User: I have a nanobody design against a Burkholderiaceae transposase, possibly a single domain of it.

Target: MLFPPLRVRMKRKPVRGTLARYEERIVEVLGEARGQRVMIRSIHPDGIERQTAVKWVNLLPLDGQLF

Starting binder: QVQLVESGGGPVEAGGSLRLSCAASGRTSSSLLMAWFRQAPGKEREFLSVLFWSSGSPSIADSVKGRFTMSRDPAKITVYLQMNGLKPEDTAVYYCAAFDASKPIRGPFLTGPYDWGQGTQVTVSS

Structure prediction before any mutation:
Amino acid sequence: MLFPPLRVRMKRKPVRGTLARYEERIVEVLGEARGQRVMIRSIHPDGIERQTAVKWVNLLPLDGQLF
Amino acid sequence: QVQLVESGGGPVEAGGSLRLSCAASGRTSSSLLMAWFRQAPGKEREFLSVLFWSSGSPSIADSVKGRFTMSRDPAKITVYLQMNGLKPEDTAVYYCAAFDASKPIRGPFLTGPYDWGQGTQVTVSS
Repeated sequence: MLFPPLRVRMKRKPVRGTLARYEERIVEVLGEARGQRVMIRSIHPDGIERQTAVKWVNLLPLDGQLF
Repeated sequence: QVQLVESGGGPVEAGGSLRLSCAASGRTSSSLLMAWFRQAPGKEREFLSVLFWSSGSPSIADSVKGRFTMSRDPAKITVYLQMNGLKPEDTAVYYCAAFDASKPIRGPFLTGPYDWGQGTQVTVSS
């Protein structure tokens, strides 16, 4: 039995074009925003695209999301 | 459902290059997310790269950053994995996967939910 790996966090503020996990969605970073945030792009049902500013520390890198 | 066909695998000498292709068909949309994974014998599946179809912006896993790049052909629903500086440890079956980015992910990104291709073998000789 192996110990589960620890969840990997973003090490640095992601740059434009980075794909990451935010909550239950894969999102694209569009650029910097105020207050330690980045603007992200998410796609929702019926083709709706949403853009919102989120704290970049709440993004998870895709290759670190094994569990 | 999205149907995926990988091609471009084969034998290659260490230090060499290969370009893999993955053509998508079926129920595709602008919300398509396409990814490359690989699985070496006796190892777990490894994430390599992912791309939002609508923007064409790829994210590359740190383990292969600098050697592998991912791109798309905007004229057709096809993505590529360019692999340079190949090493024997890159020997694996390479899989293309597709996911509808409008759907939530309720678990590890590595496990999907994805539609998968059948894979293409890459064998790197020393």

How does the binder sit?

Advisor: All structures and binding effects here are computational predictions, not measurements. Numbering is sequential along each chain, with no antibody scheme.

In the binder's CDR2, F52 rests on target L19, I26, V27, E28 and I43, while S55 and S57 hydrogen-bond to target E28, and S54 to target R41. CDR1 touches target I26 and I43. CDR3 hydrogen-bonds to target R21, E24 and R25 and reaches target L66 and F67. Framework F47 lies against target L62 and D63.

User: The first step is S102D. Binder S102 has a backbone hydrogen bond with target R25 and touches I43 and H44. What is the consequence for binding?

Advisor: Reduced binding is predicted, so the starting design remains the current lead. The variant cannot be placed reliably. A larger, charged side chain may fit poorly beside target I43.

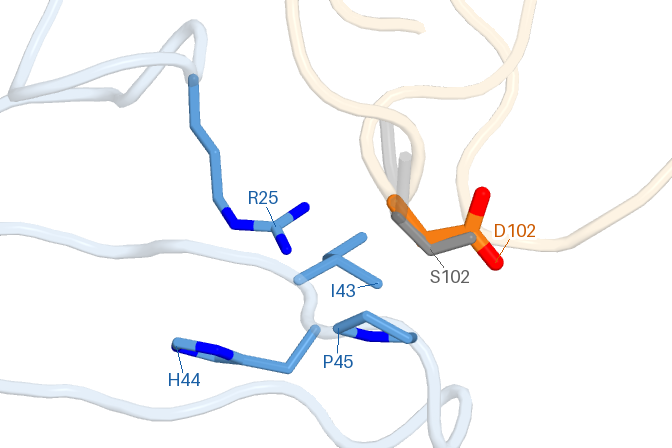
S102D with target R25, I43, H44 and P45; close-ups show old side chains in gray, new ones in orange and target residues in blue. In every panel, a dashed line is a polar contact in that particular model; the text counts only contacts that most of the models share.

User: L33W replaces a CDR1 leucine resting on target I26. Which binds more tightly, the variant or the current lead?

Advisor: The current lead, by a wide predicted margin. No dependable pose emerges; tryptophan may be too bulky for the space leucine fills.

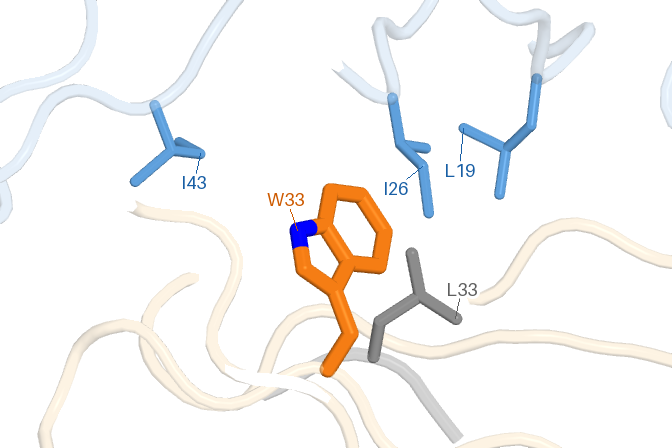
L33W with target L19, I26 and I43.

User: K103Y+I105P edits CDR3. Binder K103 grazes target E24 and R25, while I105 touches target I26 and has backbone hydrogen bonds with R21 and E24. Tighter, looser or the same?

Advisor: Much looser, as modelled, with no trustworthy pose. Proline lacks a backbone NH and restricts the loop, which could disrupt the pairing with target E24, though the two edits are not separated.

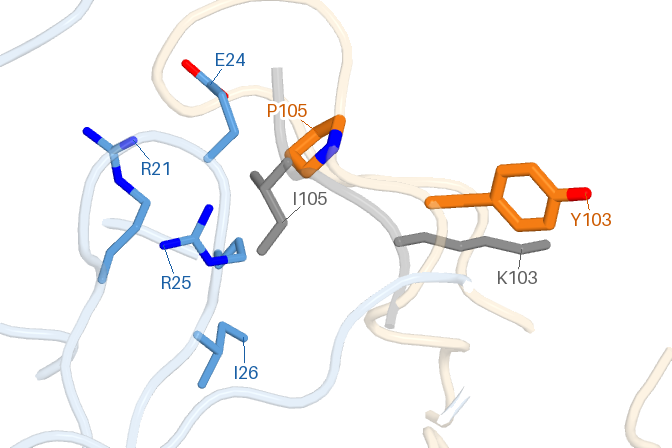
K103Y+I105P with target R21, E24, R25 and I26.

User: L33R+K103L changes the leucine on target I26 and the lysine skimming target E24 and R25. Briefly, what happens to binding?

Advisor: The pair is predicted to impair it, and the placement is uncertain. Putting a charge against nonpolar target I26 could be costly, but K103L may contribute.

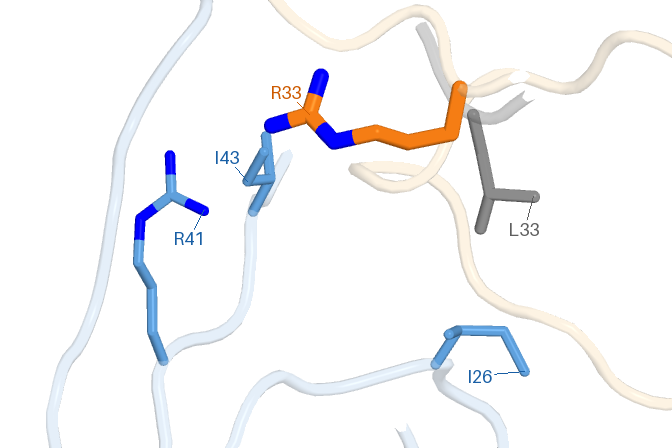
L33R, laid onto the earlier design's pose, with target I26, R41 and I43.

User: Binder L51 in CDR2 only brushes target L19. How would you summarise L51E?

Advisor: Reduced predicted binding, with no reliable pose. So faint a contact explains little; perhaps the leucine supports the loop's shape in a way glutamate cannot.

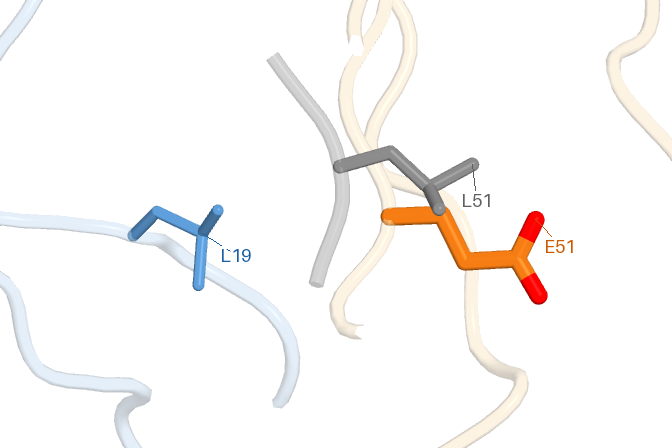
L51E with target L19.

User: In S30W+P108Y, binder S30 grazes target I43, and P108 sits on target L66 and F67. Does the variant or the current lead bind more tightly?

Advisor: Neither; they look equivalent in the prediction, so the starting design stays. W30 just reaches target E49, and Y108 target Q65. Binder F47 gains target F67 while binder F109 loses target L62, so gains and losses may cancel.

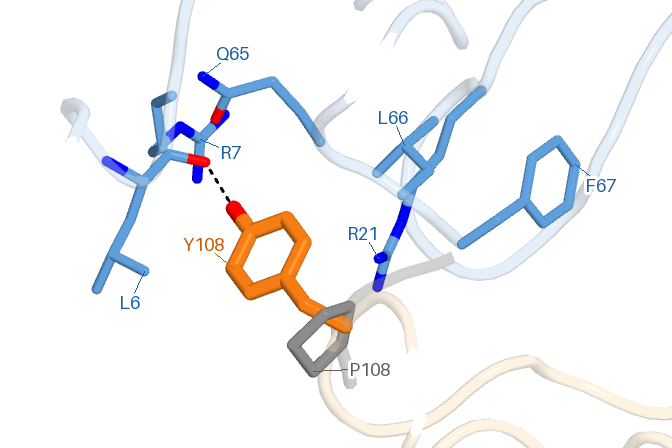
P108Y with target L6, R7, R21, Q65, L66 and F67.

User: F52D+S59W replaces the CDR2 ring spanning target L19, I26, V27, E28 and I43, plus a serine on target L19. Your verdict?

Advisor: Far looser by prediction, and no pose is convincing. Aspartate would remove nonpolar cover and bring a negative charge near target E28, while tryptophan might crowd target L19. Either could be responsible.

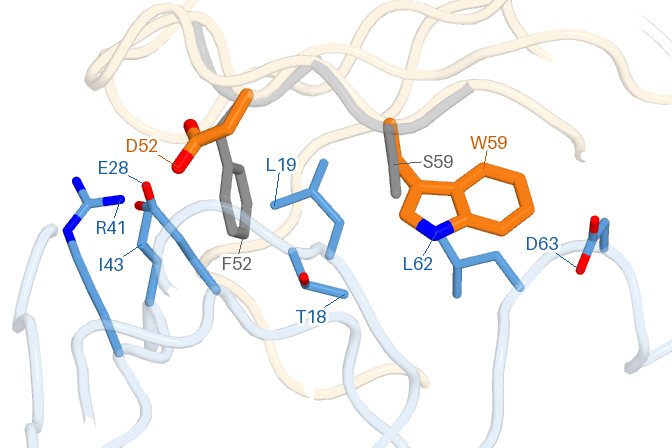
F52D+S59W, laid onto the earlier design's pose, with target T18, L19, E28, R41, I43, L62 and D63.

User: Binder P58 in CDR2 hardly meets target G17. In brief, P58T and binding?

Advisor: It improves predicted binding, and the variant becomes the current lead. T58 forms backbone-to-backbone hydrogen bonds with target G17 and L19. Replacing proline frees a backbone NH, which probably helps the segment pair with this target strand.

Elsewhere, binder F37 and F47 gain target F67, and F47 also gains target G64. Binder V50 loses target L19, and F52 loses target I26 and V27.

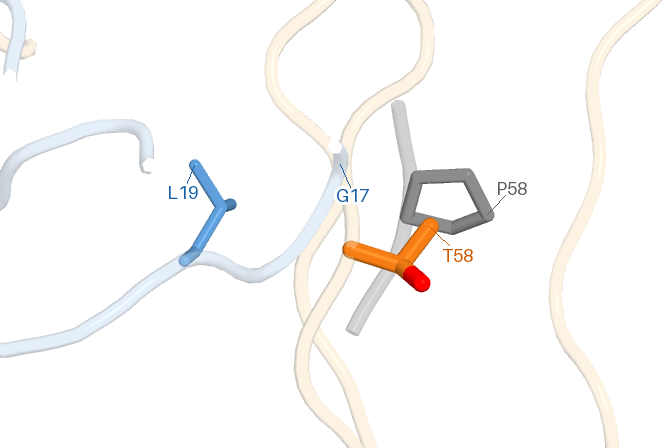
P58T with target G17 and L19.

User: Next is F52L+T111N. Binder F52 now touches target L19, E28, R41 and I43; T111 in CDR3 has no lasting contact. What is the binding consequence?

Advisor: Enhanced binding is predicted, and both edits join P58T in the current lead. L52 keeps target L19, E28 and I43, and N111 still has no steady partner. A smaller nonpolar side chain seems sufficient at 52, but the contacts do not explain the gain or assign it to either edit.

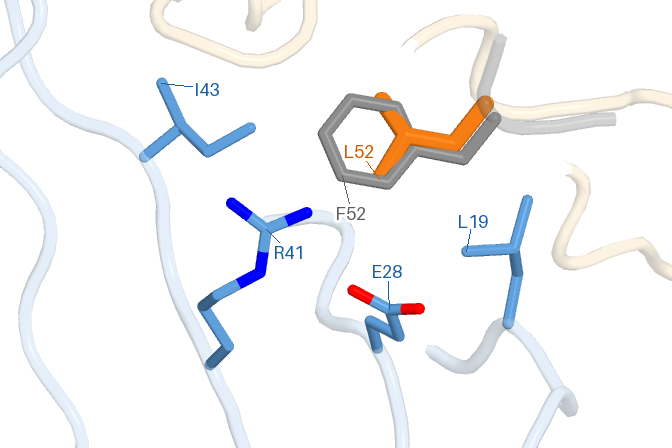
F52L with target L19, E28, R41 and I43.

User: L110A+G112A changes a CDR3 leucine lying on target F67 and a glycine without steady contact. Which is tighter, this or the current lead?

Advisor: Neither, as computed, so the pair is not kept. Neither alanine holds a target contact, while binder R106 gains a salt bridge with target E24, possibly offsetting the lost packing.

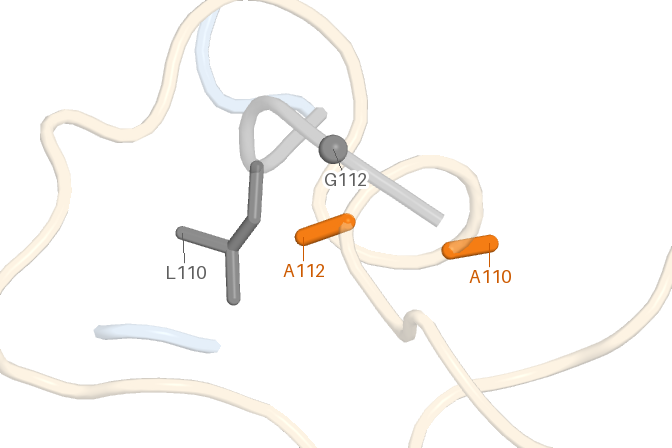
L110A+G112A, with the old binder laid onto the new pose and no target residue close enough to draw.

User: F99L+L110A shrinks two CDR3 residues that both touch target F67. Tighter, looser or the same?

Advisor: Tighter, as predicted, and both edits enter the current lead. L99 still meets target F67, A110 does not, and binder R106 comes near the like-charged target R21. Those contacts offer no clear explanation. The previous step makes F99L a plausible contributor, but it is never tested alone.

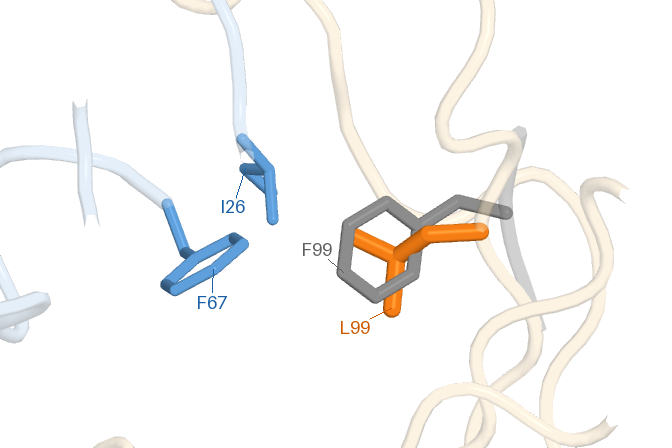
F99L with target I26 and F67.

User: Consider S102G+I105P. Binder S102 hydrogen-bonds with target R25 and touches I43, H44 and P45. Binder I105 pairs with the backbone of target E24 and nestles among R21, E24, R25, I26 and L66. Briefly, the effect on binding?

Advisor: It is predicted to impair it severely. The pose shifts, G102 only grazes target P45, and P105 has no stable contact. Binder L52 loses target E28, and S54 its bond to target R41. Together the edits probably disturb a CDR3 shape that positions the whole binder.

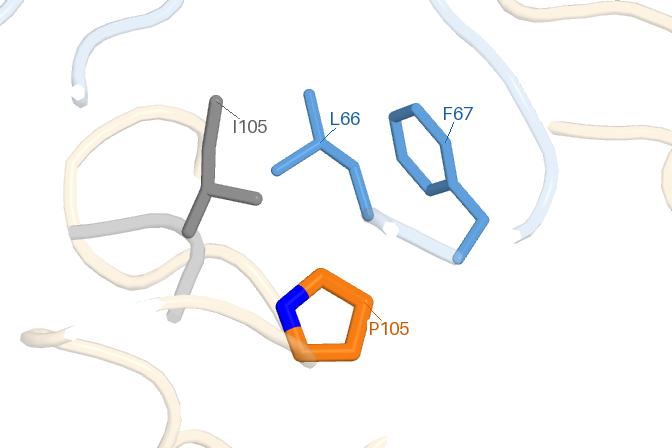
I105P, with the old binder laid onto the new pose, and target L66 and F67.

User: L51I+S55N edits CDR2, where L51 brushes target L19 and S55 hydrogen-bonds to target E28. What follows for binding?

Advisor: Reduced binding is expected. Both new residues keep those contacts and some others appear, including binder L33 on target I26. However, binder F37 and F47 leave target F67, and L52 leaves target E28. That lost packing may outweigh the gains.

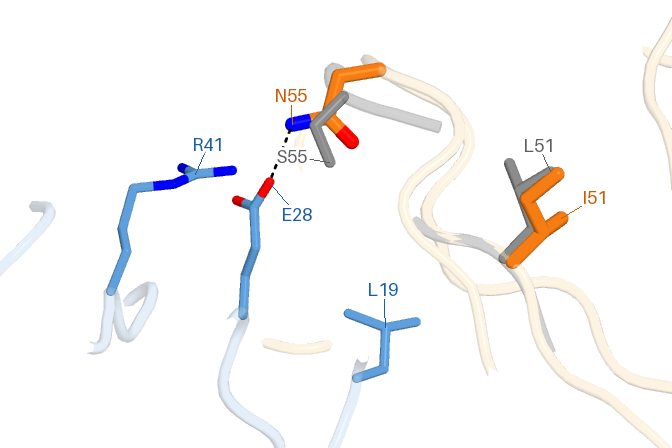
L51I+S55N with target L19, E28 and R41.

User: In S31L+L99R, binder S31 in CDR1 lightly touches target I43, and L99 rests on target F67. Which binds more tightly, variant or current lead?

Advisor: The current lead, by far, in the prediction. The variant has no credible placement. Arginine may suit the nonpolar cluster around target F67 poorly, though added bulk at binder position 31 could also matter.

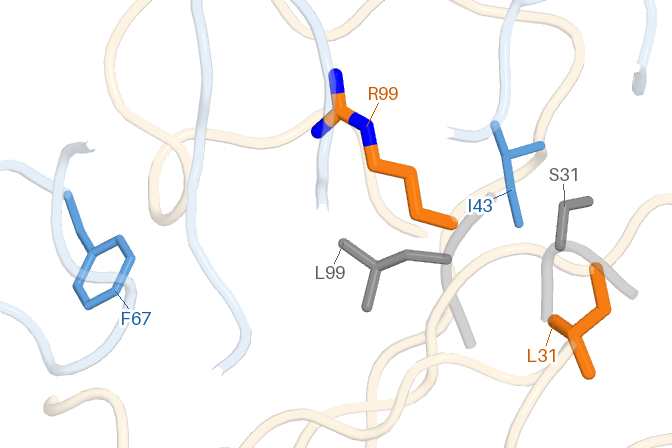
S31L+L99R with target I43 and F67.

User: K103D+I105D replaces the lysine grazing target R25 and the isoleucine lodged among target R21, E24, R25, I26 and L66. Your verdict?

Advisor: Much looser, as modelled. Neither aspartate keeps a contact and the binder moves, gaining contacts with target I43 through CDR1 but losing others, including S54 to target R41 and L99 to target F67. Despite the nearby target arginines, the site at binder 105 seems to need nonpolar packing, although K103D may share the blame.

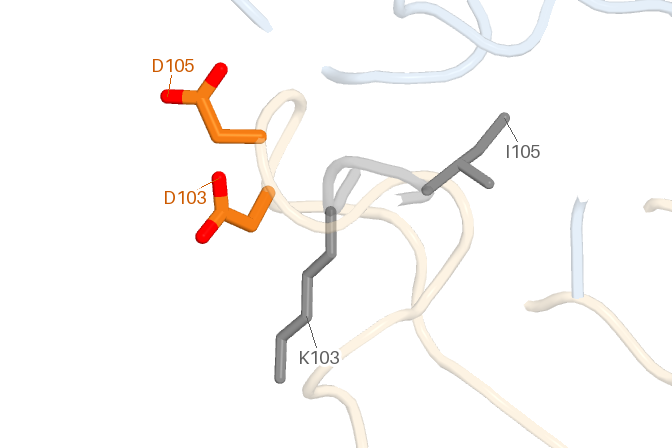
K103D+I105D, with the old binder laid onto the new pose and no target residue near enough to draw.

User: L52I+S102D changes the leucine on target L19, E28 and I43, and the serine meeting target R25, I43, H44 and P45. In short, what does it do to binding?

Advisor: It greatly impairs predicted binding. In a shifted pose, I52 retains only target L19, and D102 keeps target R25 and P45 but loses I43 and H44. Binder F37 and F47 also lose target F67. S102D alone is unfavorable in the starting design, and isoleucine's branching near the backbone may add a poor fit.

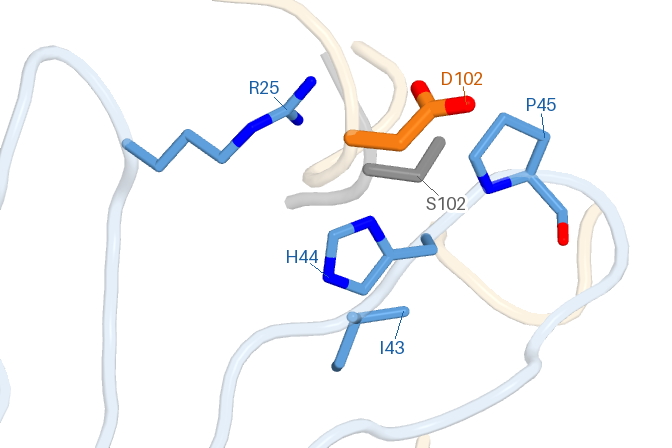
S102D with target R25, I43, H44 and P45.

User: Which design comes out best?

Advisor: The one carrying F52L+P58T+F99L+L110A+T111N. It is predicted to bind far better than the start, with a confidently modelled interface.

Its sequence: QVQLVESGGGPVEAGGSLRLSCAASGRTSSSLLMAWFRQAPGKEREFLSVLLWSSGSTSIADSVKGRFTMSRDPAKITVYLQMNGLKPEDTAVYYCAALDASKPIRGPFANGPYDWGQGTQVTVSS

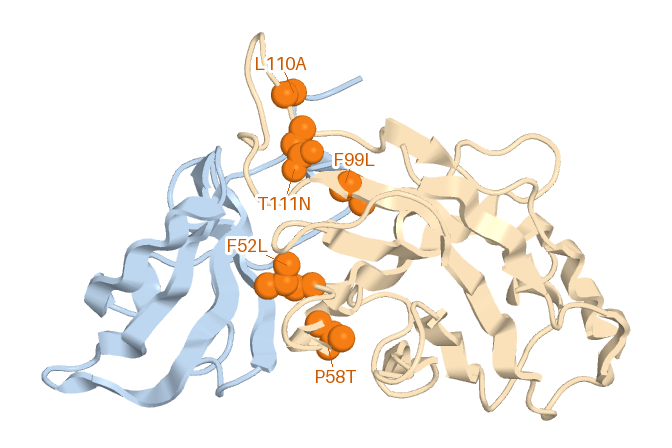
The whole final complex, with the target pale blue, the binder pale orange and side chains that differ from the start as orange spheres.

User: What does this target want from a binder?

Advisor: The predictions favor backbone pairing at two places: binder T58 with target G17 and L19, and binder I105 with target E24. P58T is the only gain traced to a single edit.

They also favor nonpolar packing: leucine at binder 52 against target L19 and I43, isoleucine at binder 105 against target I26 and L66, and binder F37, F47 and L99 around target F67. Small polar side chains suit the other key sites, with binder S54 at target R41, S55 and S57 at target E28, and S102 beside target R25 and I43.

On single-edit evidence, the predictions disfavor proline at binder 58, tryptophan at 33, glutamate at 51 and aspartate at 102. Less certainly, because these edits come in pairs, they argue against proline at 105, isoleucine at 52, and charged side chains at 33, 52, 99 or 105.